Interviewer: A glutamate on a helix of the major tail protein sits amid serine, valine and lysine side chains from a 94-residue minibinder.

The target sequence is: MKDYTYTIEVKGKTKKKTVLTFFYKGEKFGTRTSTKPPEAFEAYAVVEEPGQAPGILAVGKIKTCEQNTREMNNFYSRTGRQEKAFTILLK

The starting binder is: SLKELFKEYNEDTSLVSALKKVAKKLGVSVEDLEKIALDFAEKYKNLSTEDFEKEAEKLIKSNKKFSKAELLAILSFAYNLYLFGGSEERRRRQ

In silico complex, binder last:
């Protein structure tokens, strides 16, 4: 968690888009582009797997990210997979 | 494209919650649908993202067992498993 950082930028002048960029230990591992304003994004969820770069599971509201995290961790545990998911607050 | 459909489908719900709705409608277990998604992701885990999406589109076109919405829930789960399975192609393209 402490190794994760992000940026949020609004791009475009006539057709604005919110661009979220996600970094792990300073290396970009994901991006998301949306027509929603930056205030719509409260959290993101990541998946970690040993020996692999992390991936983005979800981005958006805290409740949705936490629900996705909990349900996917249950799936990983039940199926004997090594992935772990967790939610990170954007603010 | 299929990527755009997955984005729209997943914005307001969790992957497992979508499968639970399908399982309830069809009278099957969530675990049955998770297995289908897992098998699909494993079968095609070594494909490029482009080719993985082509296989998913073929299944949507040929499938008679599930509605399109039901299949999108299953394939959204599979696509996420594929993305986190360490595909070199996905990482290089981003």

How do they meet?

Designer: That glutamate, target E71, meets binder S14, V16, S17 and K20. Further along, target F75 lies against binder E34, F77 and L81, and target R78 pairs with binder E31 and E34. Binder F84 rests on the target's strands. These structures, and every verdict on whether a change strengthens, weakens or preserves binding, are computed rather than measured.

Interviewer: Binder R93, in helix 6, has no steady contact. How does R93N alter recognition of the target?

Designer: Predicted recognition improves, and this candidate becomes the running best. N93 makes no lasting contact either. Binder L15 gains target M72 and binder K7 settles against target R32, but nothing at the replacement itself explains the gain.

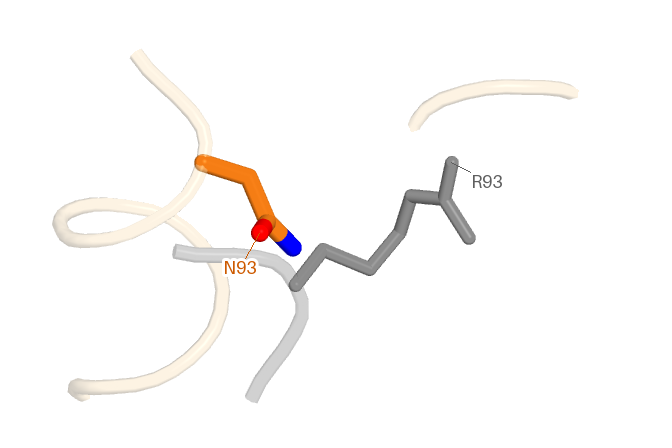
R93N, with the old side chain gray and the new one orange; target residues, blue in close-ups, are too distant to appear. These views use one predicted model apiece and draw its polar contacts as dashes; the text follows the consensus of the predictions, so the two can differ.

Interviewer: Binder Q94 lies against target G55 and hydrogen-bonds to the I56 backbone. Does Q94R sacrifice binding strength?

Designer: No, predicted strength is about preserved. The arginine only brushes the target's G30 to R32, P54 and G55, while binder E11 gains target F41, perhaps compensating. Q94 stays.

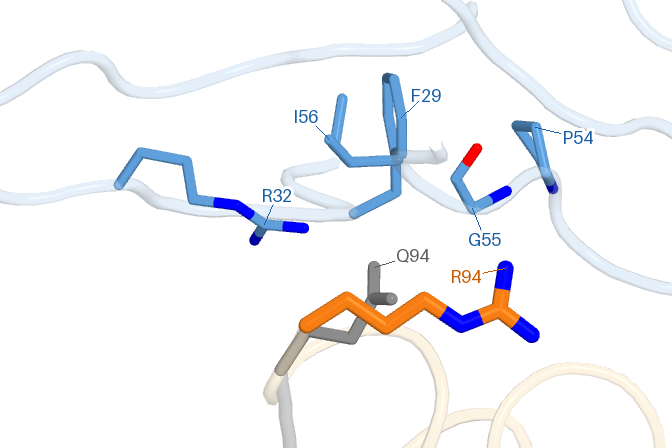
Q94R with target F29, R32, P54, G55 and I56.

Interviewer: Binder L15, in helix 2, touches target M72 and bonds through its backbone to N68. If the running best acquires L15F, which way would binding move?

Designer: Sharply downward, most likely. No reliable pose emerges, so I can only infer that the ring is too bulky for leucine's space.

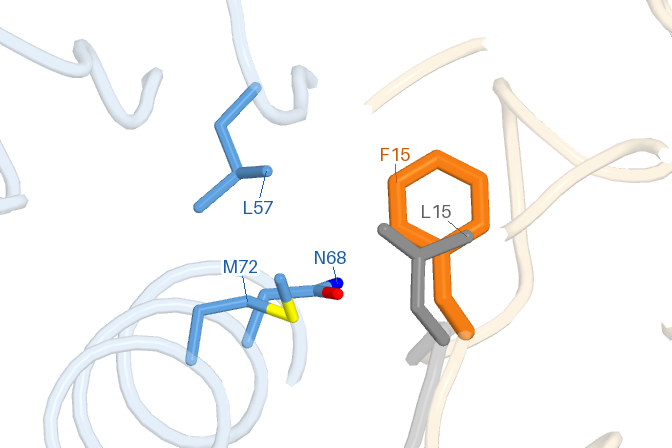
L15F with target L57, N68 and M72.

Interviewer: Binder V16 rests against target E71, while L59, in binder helix 4, has no steady partner. Does V16T/L59F compromise binding?

Designer: Yes, the prediction is weaker. T16 still touches E71 and F59 stays out of contact, but binder S17 loses its E71 hydrogen bonds and binder L38 leaves target F75. This pair cannot tell us which replacement is responsible.

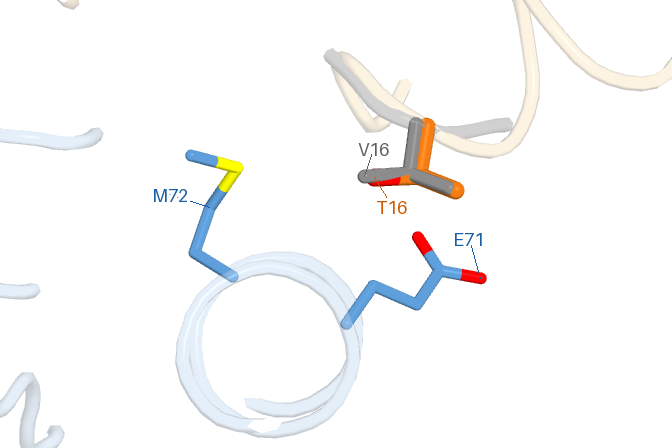
V16T with target E71 and M72.

Interviewer: Binder E88, in helix 6, grazes target Q52 and A53. Does E88D improve complementarity?

Designer: No, modelled binding is essentially unchanged. The shorter acid nestles against A53 and hydrogen-bonds to its backbone, possibly just replacing a bond to water. E88 stays.

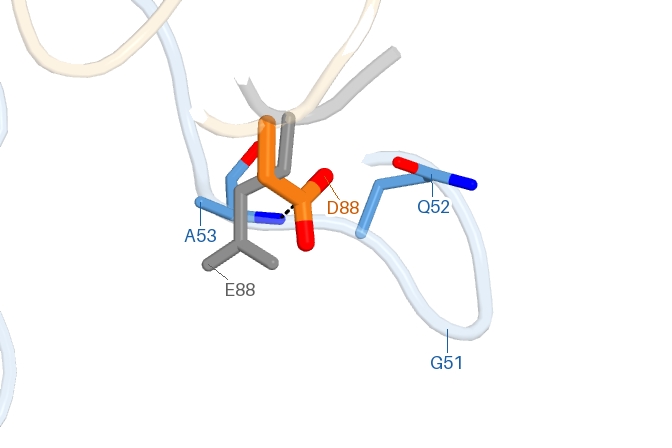
E88D with target G51, Q52 and A53.

Interviewer: Binder S17, in helix 2, hydrogen-bonds to target Q67 and E71. Where does S17Y stand relative to the running best?

Designer: Behind it in predicted binding. Tyrosine merely skims Q67, and the serine's bonds are gone, although binder R91 gains one to target Q52. The ring probably carries its hydroxyl too far out to substitute.

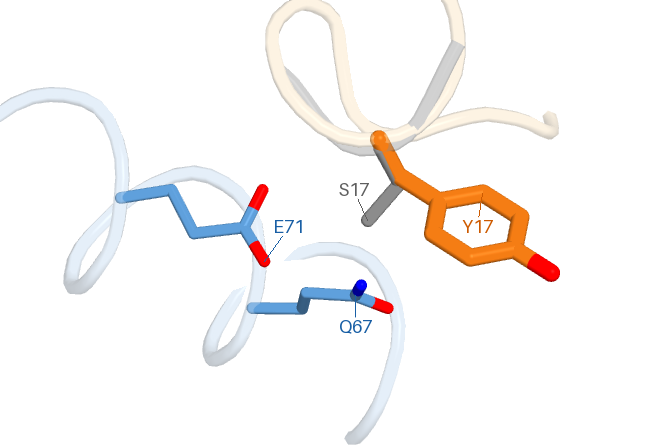
S17Y with target Q67 and E71.

Interviewer: Binder E34, in helix 3, touches target F75 and forms a salt bridge with R78. Binder G85 lightly meets target R81 and E83. How does E34D/G85I alter recognition?

Designer: Computed recognition worsens greatly, leaving no trustworthy pose. Aspartate might fall short of R78, or isoleucine might crowd the target's loop; the two effects aren't separated.

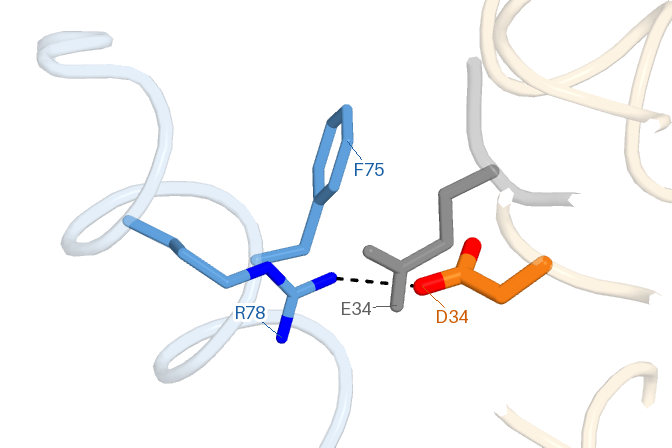
E34D with target F75 and R78.

Interviewer: Binder N10, in helix 1, has only glancing contact with target L57 and T64. Does N10S sacrifice binding strength?

Designer: No, predicted strength improves, and N10S joins R93N in the running best. Serine hydrogen-bonds to the target's L57 backbone and sits against A58, so a shorter polar group seems to fit this strand. Backbone bonds also appear from binder T13 to target N68 and binder Q94 to target T31, though L15 leaves target M72.

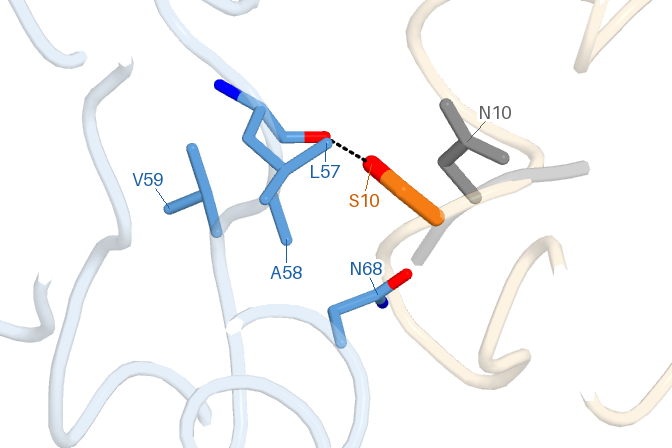
N10S with target L57, A58, V59 and N68.

Interviewer: Binder L38, in helix 3, leans on target F75. With L38Y, which direction would binding move?

Designer: Downward, the prediction says. Tyrosine gives up F75 and scarcely reaches target R81. A compact, nonpolar side chain probably covers that ring better.

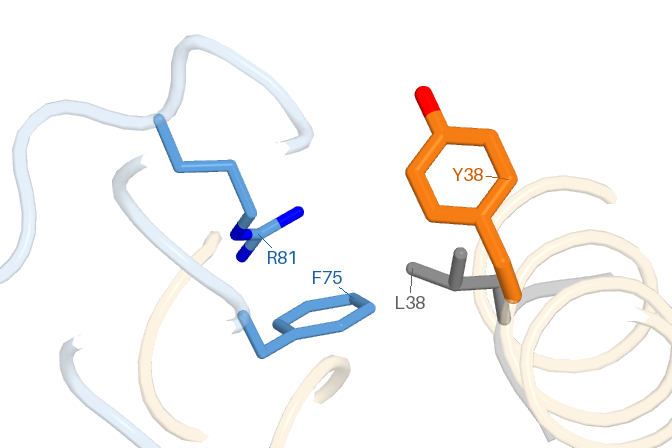
L38Y with target F75 and R81.

Interviewer: Binder N80, in helix 5, brushes target I56, L57, M72 and Y76, while binder Q94 holds target T31, G55 and I56. Does N80Y/Q94H compromise binding?

Designer: Yes, severely, as modelled. Y80 presses against L57 and M72 and hydrogen-bonds to Y76, but H94 has no stable contact and binder S10 loses its L57 bond. Crowding at 80 or release of the binder's tail could each be responsible.

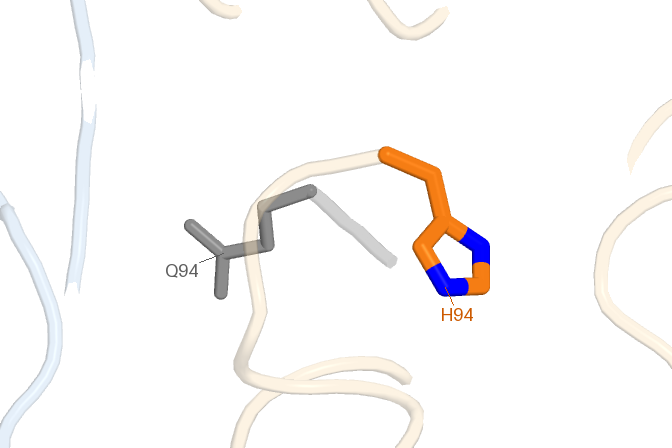
Q94H, with the old binder overlaid on the new pose and no target residue near enough to draw.

Interviewer: Binder S17 bonds to target Q67 and E71, reaching E71 through its backbone too. Does S17G improve complementarity?

Designer: No, predicted binding worsens. Glycine hardly meets E71, and binder S10, E11 and Q94 lose polar contacts. Since tyrosine also falls behind, the position seems to need a hydroxyl close to the backbone.

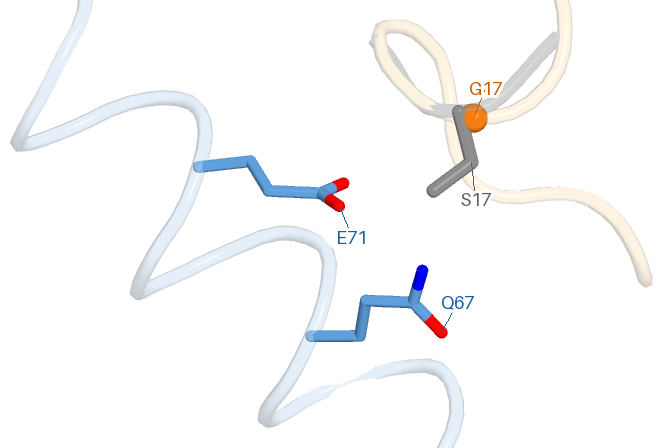
S17G with target Q67 and E71.

Interviewer: Binder V16, in helix 2, sits against target E71. Where does V16T alone stand?

Designer: Far behind the running best, by prediction. Threonine hydrogen-bonds to E71 and touches target M72 as well, but binder S17 loses its backbone bond to E71, and S10 and E11 lose polar contacts. The added hydroxyl may disturb the arrangement around the glutamate.

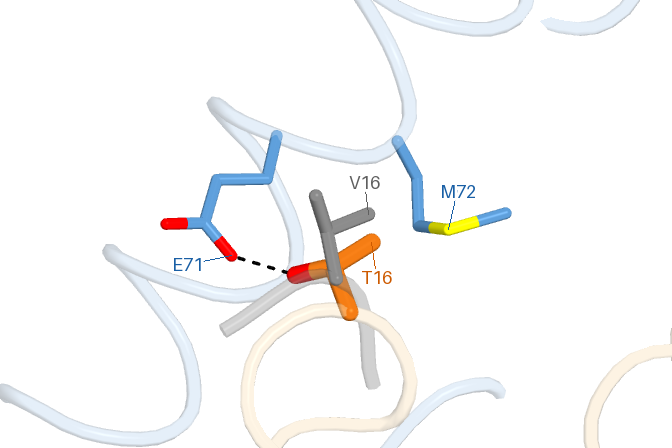
V16T with target E71 and M72.

Interviewer: Binder T13, in a loop, bonds through its backbone to target N68. How does T13I alter recognition?

Designer: Modelled recognition worsens. That bond survives, and binder E11 gains one to target S34, but E11 loses its salt bridge to target K36 and binder S10 leaves target L57 and A58. The altered loop may shift helix 1.

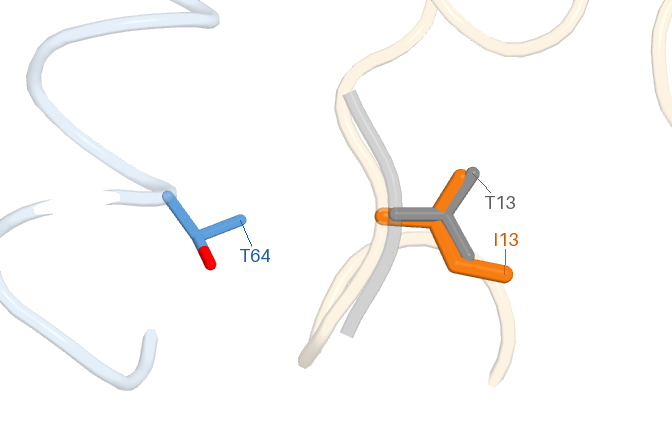
T13I with target T64.

Interviewer: Binder L81, in helix 5, lies against target F75. Does L81V sacrifice binding strength?

Designer: Yes, expected strength drops. Valine still touches F75 and binder L15 regains target M72, while binder Q94 loses target T31. Valine is shorter and less suited to helices, so it may cover the ring less snugly.

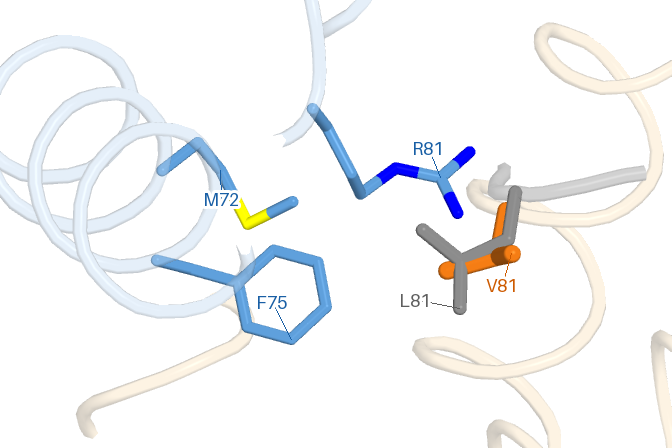
L81V with target M72, F75 and R81.

Interviewer: Binder N80 sits loosely by target I56, L57, M72 and Y76. If the running best acquires N80D, where would binding go?

Designer: Steeply downward, most likely, and no dependable pose is found. Aspartate is about the size of asparagine, so the probable cost is burying a charge among largely nonpolar neighbours.

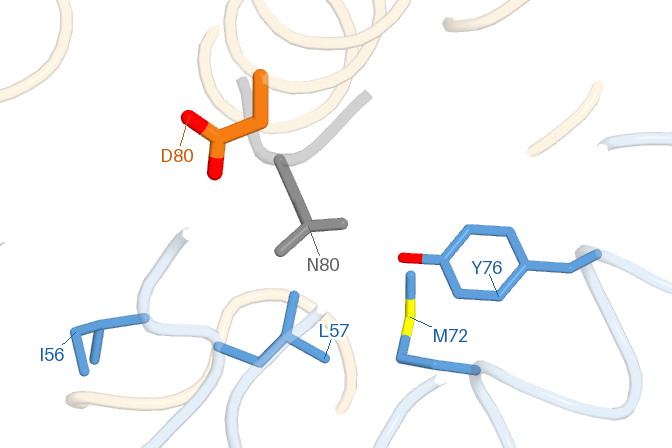
N80D with target I56, L57, M72 and Y76.

Interviewer: Binder E11, in helix 1, forms a salt bridge with target K36. Does E11Y compromise binding?

Designer: Yes, it is predicted to. Tyrosine spreads over target K36, A40, F41, V59 and G60 and bonds to the A40 backbone. However, binder D12 also loses its K36 bridge, and S10 leaves the target's strand. The broader contact apparently doesn't repay those losses.

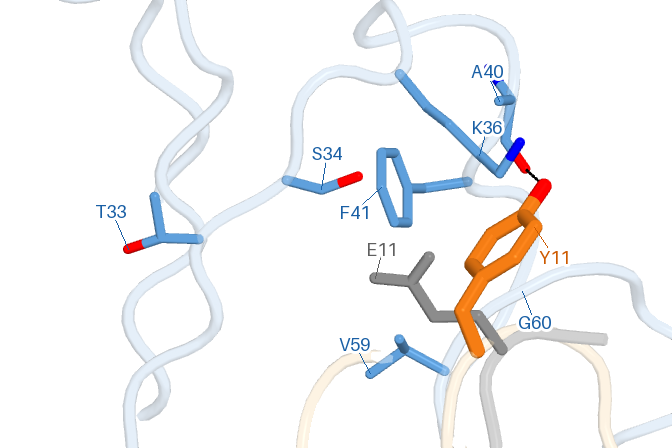
E11Y with target K36, A40, F41, V59 and G60.

Interviewer: Binder S14, in the loop before helix 2, touches target Q67 and hydrogen-bonds to E71. Does S14Y improve complementarity?

Designer: No, computed binding is much worse. Tyrosine lies against target T64 and Q67 without the E71 bond, and binder K7 and S10 lose contacts. As at 17, a large ring seems unable to do serine's close-range job.

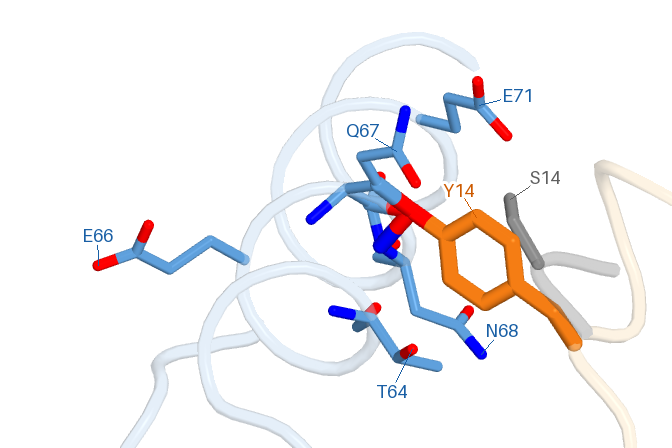
S14Y with target T64, Q67, N68 and E71.

Interviewer: Binder K7, in helix 1, lies against target R32, both positively charged, and binder T13 has its backbone bond to target N68. Where does K7Y/T13I stand?

Designer: Ahead in predicted binding, so this candidate becomes the running best. Y7 rests on R32, while I13 only grazes target T64 and N68. Binder E11 gains target S34 and L15 regains target M72, though S10 loses its strand contacts and Q94 its bond to target T31. Since T13I alone falls behind, K7Y probably supplies the gain, perhaps by swapping repulsion for a ring that suits arginine.

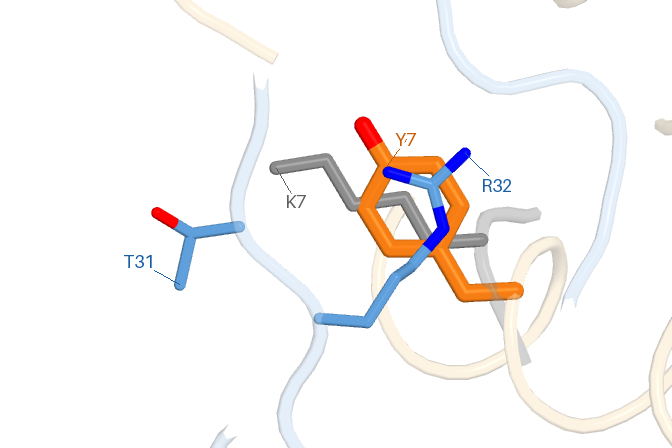
K7Y with target T31 and R32.

Interviewer: Binder V16 touches target E71, and binder N80 now just skims target L57. How does V16T/N80P alter recognition?

Designer: Predicted recognition worsens greatly. T16 keeps touching E71, P80 has no lasting contact, and binder S17 again loses its backbone bond to E71. V16T is already unfavorable alone, and proline may additionally distort helix 5, but their shares are unknown.

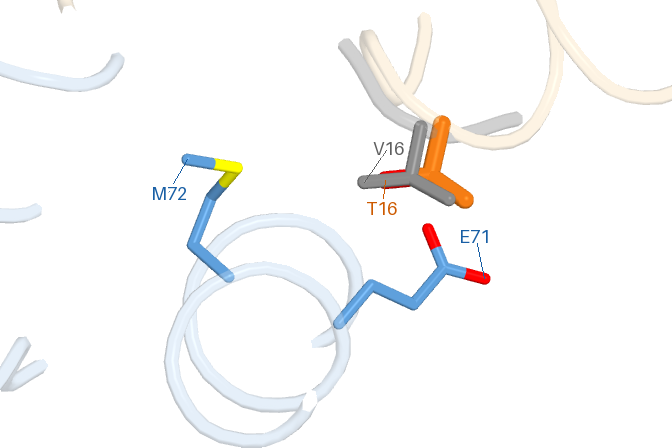
V16T with target E71 and M72.

Interviewer: Which candidate is best overall?

Designer: The one carrying K7Y/N10S/T13I/R93N, predicted to bind far better than the start, with a confidently modelled interface.

Its sequence is: SLKELFYEYSEDISLVSALKKVAKKLGVSVEDLEKIALDFAEKYKNLSTEDFEKEAEKLIKSNKKFSKAELLAILSFAYNLYLFGGSEERRRNQ

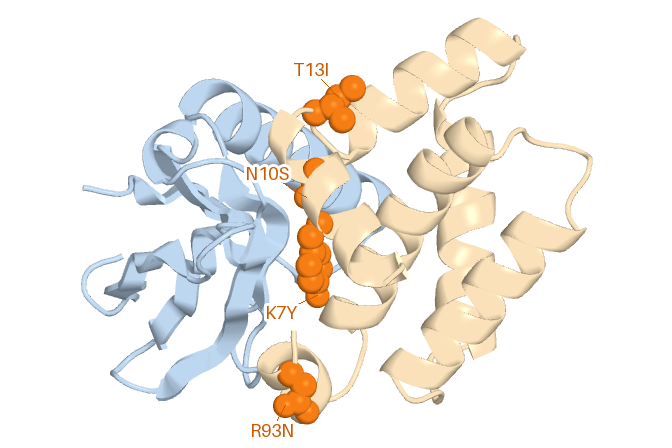
The final complex, with the target pale blue, the binder pale orange and the side chains that differ from the start as orange spheres.

Interviewer: What does this target want from a binder?

Designer: Around target Q67 and E71, the predictions favor serines at binder 14 and 17 and valine at 16, with K20 supplying a salt bridge. Target M72 and F75 take closely fitted nonpolar side chains: leucines at binder 15, 38 and 81, alongside F77. Binder F84 covers the neighbouring strands.

Further out, charges pair up: binder E11 and D12 with target K36, binder E31 and E34 with target R78, and binder R91 and R92 with target E49 and E27. Opposite target R32, tyrosine seems preferable to lysine. Serine at 10 and asparagine at 93 are favored too, though the serine's strand contacts don't persist and the asparagine's benefit is unexplained.

The predictions argue against aromatic rings at binder 11, 14, 15, 17 and 38, threonine at 16, glycine at 17, valine at 81 and a negative charge at 80. They favor preserving the hydrogen bonds to target E71 and the snug fit around F75 over adding contacts that disturb them.